# A nanobody against bacterial glyceraldehyde-3-phosphate dehydrogenase

The target was a segment of bacterial glyceraldehyde-3-phosphate dehydrogenase, a glycolytic enzyme. Its site combined a helix, a largely hydrophobic stretch of strand and the neighboring loops.

Target sequence: MVKVGINGFGRIGRNVLRAALGNQDIQIVAINDLTDSKTLAHLLKYDSLLGKLDADVTAGEGQLVVDGKPITVFSERDPANIPWRQSEVDIVIEATGFFTDRDKSGSTHP

Starting nanobody: QVQLQESGGGLVQAGGSLRLSCAVSGSTSGINLMDWYRQAPGKQRELVASLLLGRFTNYADSVKGRFTITRDNAKNTVYLQMNSLKPEDTAVYYCHALRLSLRVGVPSGEYWGQGTQVTVSS

A model of the two together, with the target as the first chain:
């Protein structure tokens, strides 16, 4: 079981969670985002392009619960302060900033 | 920039097979999630298969056991092998990729192909 933390739970970070759900060898155990857990749960559940997530999603104190599995929600501005070890994270995926190229508006789908 | 080009769609009878290809070109380093989505008329786009970090696969329940996602790194191409096709699999299939970093400060990105039509007749 690989335990994964996601720094940034915007659209890209939420796609990573959607891609990992249901796999037996990987588990998202923690995320870091400055947005409150209730708002993050709503954004995870309802995606304007990808539709409603087929999973139960609720918010708790400092966590999301997805299909009964808790995901710790950290809220640190400085990545060096994110306490990934508290959640036993093996791998951190950096999903903040998408200033790759030109045009964030071009990330809308066809 | 990253460009995704799907191919391999078409018309097939129920029970048949197709293999979709998604050729990835441009700046391909850090492409750590490759997915297939599909969208049937009047429905939201749905995740069909994903390949995360080159090793973790996931499938929608409706396709599990029938579809397989694989990647050929030498060709920068991701495949979706679709077996035992059903009329319910009729949709436009989209290749999707994320540039994901394992390092702080390296930007991420999201890319979509234009889609390829798959039609399964009964």
């Amino acid at each position: 079981m690989v335990k994964v933390g996601i720094n940034g739970f915007g659209r890209i970070g939420r796609n990573v969670l959607r891609a990992a759900l249901g796999n037996q060898d990987i588990q998202i155990v923690a995320i870091n985002d400055l947005t409150d857990s209730k708002t993050l749960a709503h954004l995870l559940k309802y995606d304007s392009l990808l539709g409603k997530l087929d999973a139960d999603v609720t918010a708790g104190e400092g966590q999301l619960v997805v299909d009964g599995k808790p995901i710790t929600v950290f809220s640190e501005r400085d990545p060096a302060n994110i306490p990934w070890r508290q959640s036993e994270v093996d791998i951190v995926i950096e999903a903040t900033g998408f200033f790759t190229d030109r045009d964030k508006s071009g990330s809308t789908h066809p | 920039q990253v460009q995704l080009q799907e191919s391999g769609g078409g018309l097939v009878q129920a029970g048949g097979s197709l293999r979709l290809s998604c050729a990835v070109s441009g700046s391909t380093s850090g492409i750590n999630l490759m997915d297939w989505y599909r969208q049937a008329p009047g429905k939201q786009r749905e995740l069909v298969a994903s390949l995360l970090l080159g090793r973790f696969t996931n499938y929608a329940d409706s396709v599990k056991g029938r579809f397989t996602i694989t990647r050929d790194n030498a060709k920068n191409t991701v495949y979706l092998q679709m077996n035992s096709l059903k009329p319910e699999d009729t949709a436009v299939y989209y290749c999707h990729a994320l540039r994901l970093s394992l390092r702080v400060g390296v930007p991420s990105g999201e890319y979509w192909g234009q889609g390829t039509q798959v039609t399964v007749s009964s």

All structures and binding changes here were computed, and none was observed experimentally. Numbering is sequential along each chain, with no antibody scheme. Replacements were always in the nanobody, and each mutant was compared with the parent sequence, meaning the best design so far.

## The CDR2 patch and the CDR3 loop

The first mutant combined F to R at position 56, R to H at 99 and Y to K at 111. Against the parent sequence, it ranked far lower for predicted binding. F56 in CDR2 had rested on target V2, D25 and I26, while the other two made no steady contact. Putting a charge on that mostly greasy patch may have hurt, but no reliable pose emerged.

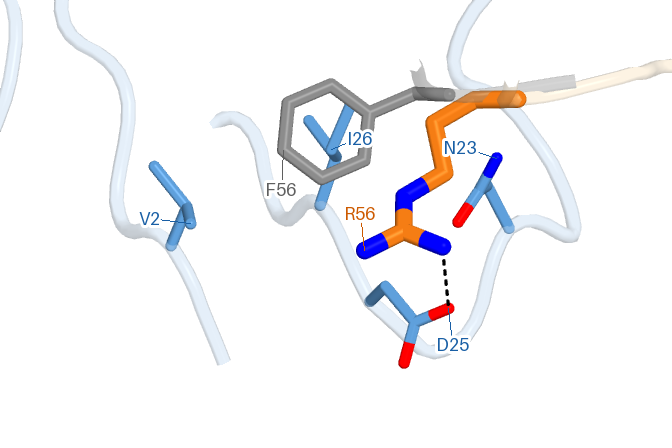
F to R at position 56 near target V2, D25 and I26, with the old side chain gray, the new one orange and target residues blue. Here and below, any dashes link polar atoms that lie close in one sampled model; a bond that most other predictions lack is treated as absent in the text.

Next came L to A at 98, L to R at 100, G to S at 109 and Y to E at 111: a probable large impairment. In CDR3, L98 had covered target I12, and L100 had covered target V16 and I93. Shrinking one and charging the other plausibly spoiled this hydrophobic center, though the mutant could not be placed confidently.

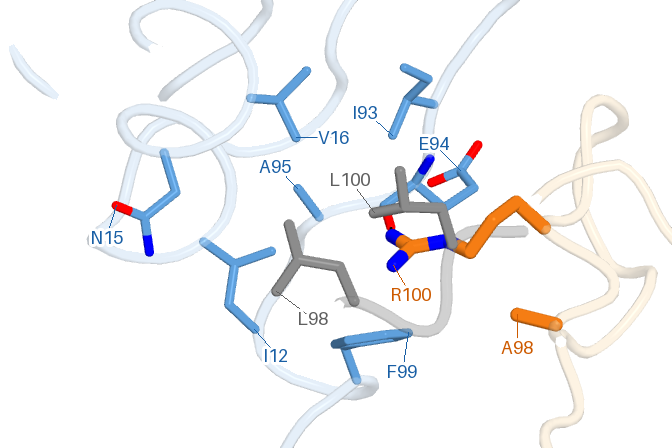
L to R at 100 and L to A at 98, near target I12, V16 and I93.

According to the prediction, R to L at 99, L to P at 102 and G to Y at 109 made the binder worse at holding the target. Proline gave up the leucine's contact with target I93. L99 stayed uninvolved and Y109 only grazed target I12, so the added hydrophobic surface found little use.

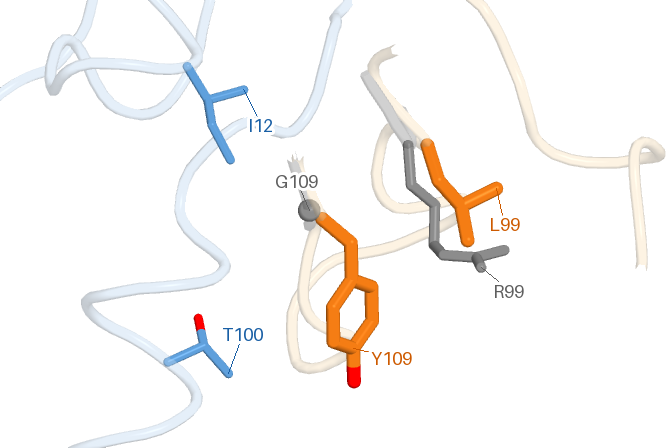
G to Y at 109 and R to L at 99, with target I12 and T100.

Grafting S to A at 50, F to W at 56 and S to D at 108 onto the parent sequence loosened its modelled grip. A50 lost the hydrogen bond to the backbone of target A19, and W56 traded target D25 for I91. D108 kept one of serine's two hydrogen bonds to target G97 but lost the backbone-to-backbone one. Either lost bond could have mattered.

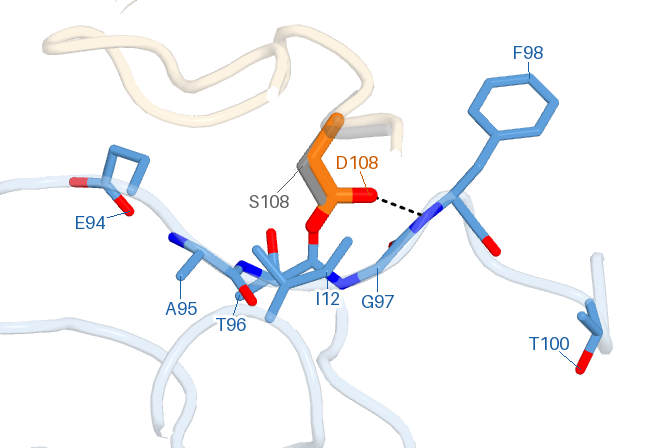
S to D at 108 beside target I12 and the E94 to F98 stretch.

## CDR3 along the target's strand and loop

The mutant with V to K at 104, S to E at 108 and Y to K at 111 was predicted to be strongly affinity-lowering. V104 had touched target P79 and E94, and S108 had nestled against target I12 and G97. Glutamate may have been too long there, but no dependable pose was available to check.

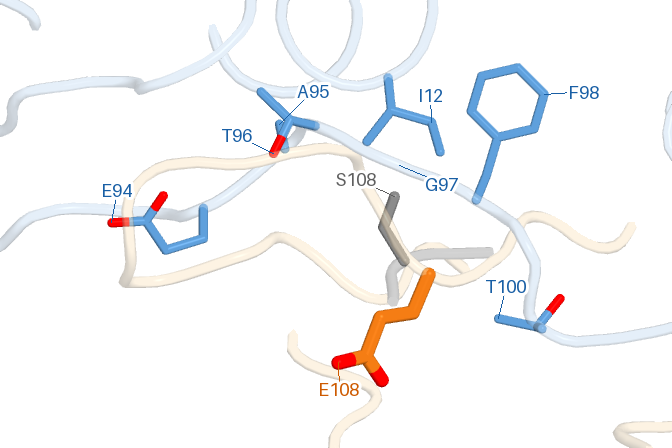
S to E at 108, laid onto the parent pose near target I12 and G97.

Compared with the parent sequence, L to R at 102, R to N at 103, V to Y at 104 and E to S at 110 ranked far lower for computed binding. They put a charge where leucine had met target I93 and removed the acid that paired with target R11. The binding mode became uncertain, leaving the cause unresolved.

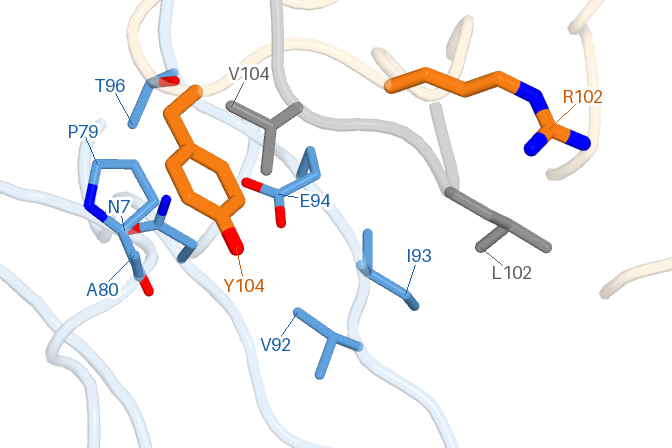
V to Y at 104 and L to R at 102, laid onto the parent pose near target P79, I93 and E94.

L to S at 53, L to A at 98, L to F at 100 and Y to V at 111 amounted to a probable severe impairment, without a trustworthy pose. Phenylalanine kept position 100 hydrophobic but may have been too bulky between target V16 and I93. However, the alanine at 98, shared with the second mutant, could equally have been responsible.

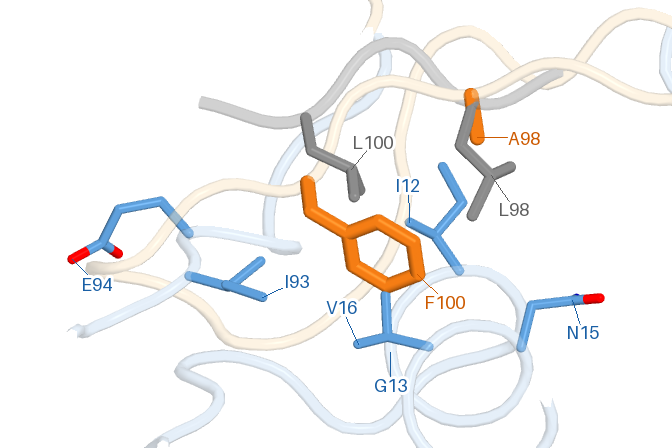
L to F at 100 and L to A at 98, laid onto the parent pose near target I12, V16 and I93.

F to M at 56, S to E at 101, P to V at 107 and E to F at 110 left the binder much worse at holding the target, according to the prediction. Besides the F56 patch, these disturbed S101, whose backbone paired with target E94, P107 on target F99, and the salt bridge to target R11. No convincing complex formed to separate the effects.

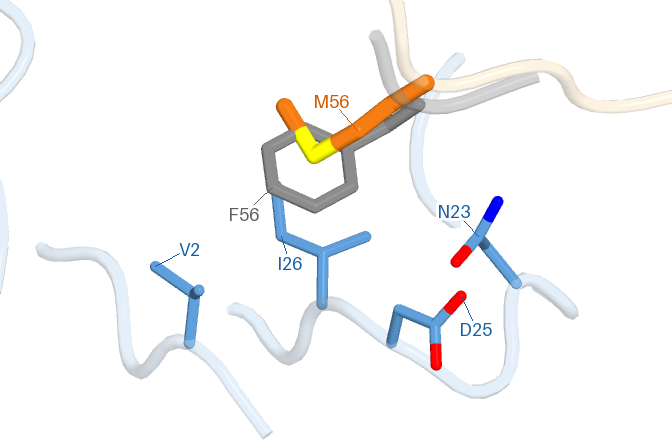
F to M at 56, laid onto the parent pose near target V2, D25 and I26.

## The helix end and the loop around target G97

Adding L to E at 52, T to S at 57 and S to E at 108 greatly loosened the predicted grip and left the pose unsettled. L52 had lain on target V16 and A20, an unwelcoming surface for a carboxylate. T57 had bonded to target N23 through its backbone, which serine could in principle preserve. Glutamate at 108 was again a suspect.

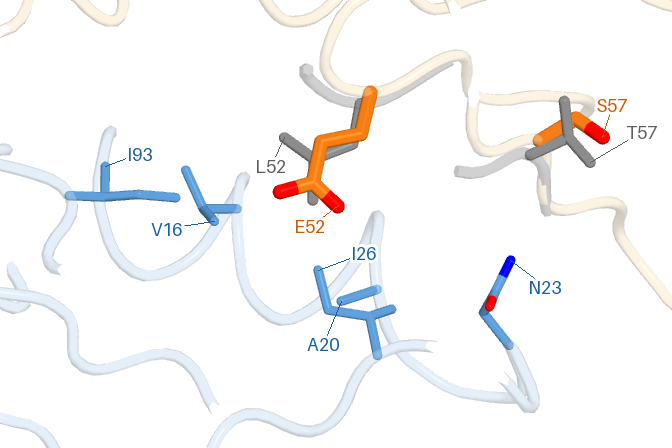
L to E at 52 and T to S at 57, laid onto the parent pose near target V16, A20 and N23.

The mutant carrying L to S at 102, P to F at 107 and S to F at 108 was computed to be sharply affinity-lowering. Both rings found target surface, including F99, but position 108 lost target I12 and its hydrogen bonds to G97. S102 also let go of target I93. The new packing apparently could not compensate.

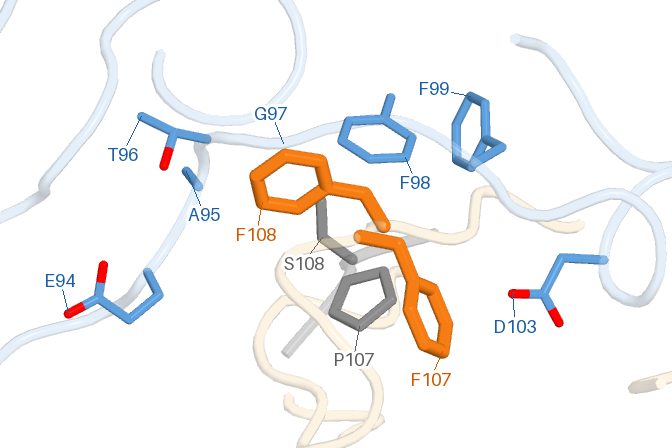
S to F at 108 and P to F at 107, beside target E94, G97 and F99.

Set against the parent sequence, S to T at 101, L to F at 102 and S to R at 108 ranked far lower for predicted binding. T101 kept its backbone pairing with target E94, but F102 moved from target I93 to I91. R108 reached target E94, T96 and F98 while abandoning I12 and the G97 bonds, again suggesting that large residues fitted poorly there.

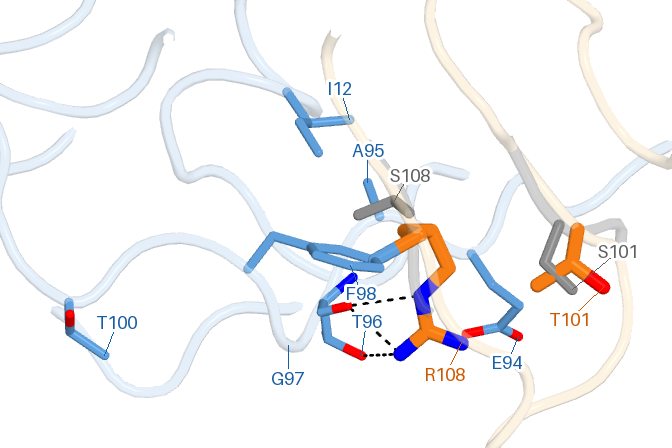
S to R at 108 and S to T at 101, near target I12, E94 and T96.

N to L at 58, R to K at 103 and V to H at 106 gave a probable major impairment. Leucine touched target A19 but could not reproduce asparagine's hydrogen bond to the backbone of target L21. The pose shifted, costing the S50 bond to target A19 and the W112 contact with target L50. Positions 103 and 106 remained marginal, making 58 the likeliest cause.

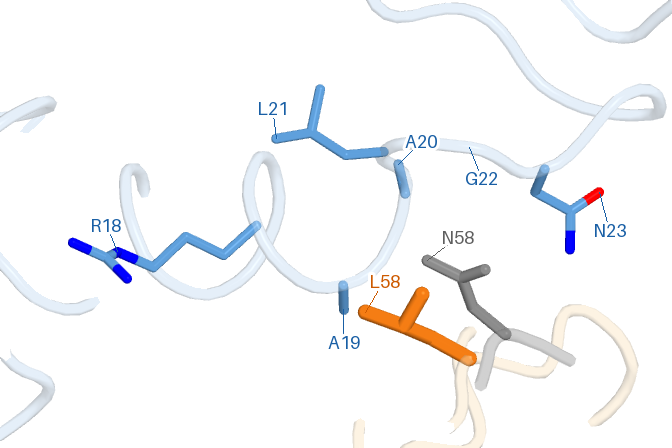
N to L at 58 beside target A19, L21 and N23.

## The helix face and the strand edge

According to the prediction, L to I at 100, R to G at 103 and S to A at 108 made the binder better at holding the target. I100 retained target V16 and I93 and added A95. G103 formed a backbone hydrogen bond with target V92, while A108 sat against target I12 and A95 and paired with the T96 backbone. Smaller residues may have let CDR3 settle along the strand, although V104 and W112 lost contacts. This mutant became the parent sequence.

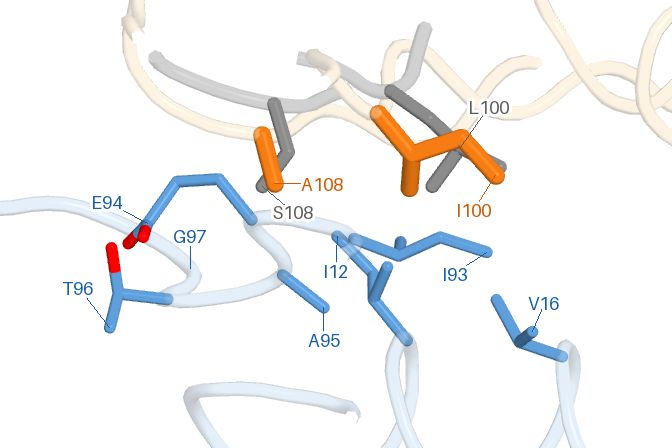
S to A at 108 and L to I at 100, near target I12, V16, I93 and A95.

Grafting on D to L at 35, V to A at 106 and G to A at 109 improved the modelled grip. L35 in CDR1 only brushed target N15 and A19, and the alanines made little or no contact. Elsewhere, L33 gained target V16, and H96 and L98 engaged target N15. Removing a charge beside the helix perhaps helped it seat, even though the E110 salt bridge and the I100 contact with target A95 disappeared. All three replacements were carried forward.

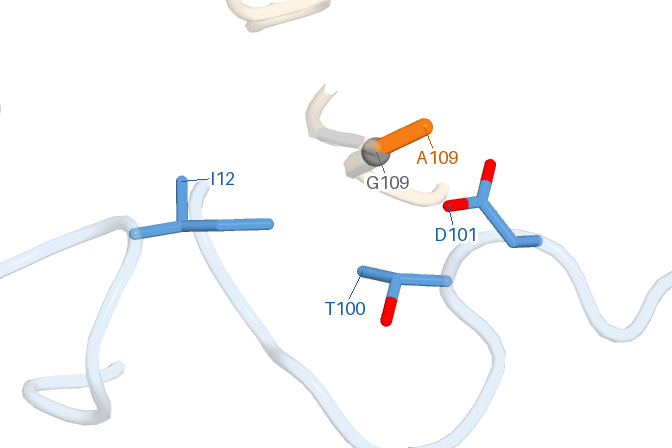
G to A at 109 near target I12, T100 and D101.

The mutant with G to N at 30, M to I at 34, G to K at 54 and L to I at 102 was predicted to be affinity-enhancing. The first three made no steady contact, and I102 left target I93 to skim I91 and V92. L53 took up target I93, while L35 settled onto target N15. The replacements' own contacts did not explain the gain, but this became the parent sequence.

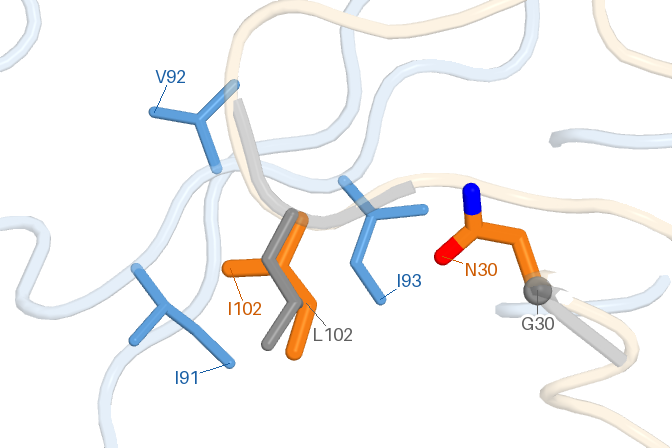
L to I at 102 and G to N at 30, with target I91, V92 and I93.

Benchmarked against that parent sequence, L to N at 35, L to N at 53 and L to Q at 98 ranked far lower for predicted binding. N35 lost its packing on target N15, and N53 lost target I93. Q98 added hydrogen bonds to target N15 and the I12 backbone, but the H96 bond to N15 vanished. The new polar bonds seemingly did not repay the loss of three leucines.

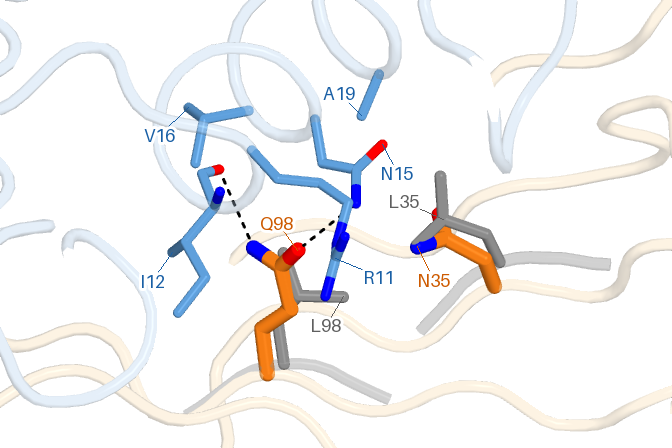
L to Q at 98 and L to N at 35, near target I12, N15 and A19.

## What this target wants from a binder

The best design came from the fifteenth mutant and was predicted to bind far better than the start, with a confidently modelled interface.

Final nanobody: QVQLQESGGGLVQAGGSLRLSCAVSGSTSNINLILWYRQAPGKQRELVASLLLKRFTNYADSVKGRFTITRDNAKNTVYLQMNSLKPEDTAVYYCHALRISIGVGAPAAEYWGQGTQVTVSS

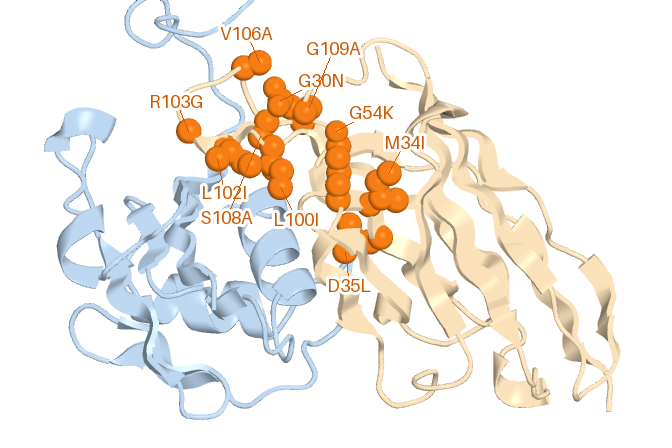
The final complex, with the target pale blue, the binder pale orange and side chains that differ from the start as orange spheres.

Because replacements always came in groups, individual preferences remained inferences. The predictions favored aliphatic side chains at binder positions 33, 35, 52, 53, 98 and 100, covering target I12, N15, V16, A19, A20 and I93. They also favored keeping F56 on the target's V2 and I26 patch, P107 on target F99, and leucine or isoleucine at 102.

The favored polar contacts were specific: binder Y37 and H96 bonded to target N15, and N58 to the target backbone at A19 and L21. Binder S101, G103 and A108 paired backbone to backbone with target E94, V92 and T96, with small side chains apparently suiting 103 and 108. The salt bridge to target R11 proved dispensable in the model.

The predictions argued against charged or polar residues on the hydrophobic patches, aromatic rings at 100 or 102, and anything bulky or charged at 108.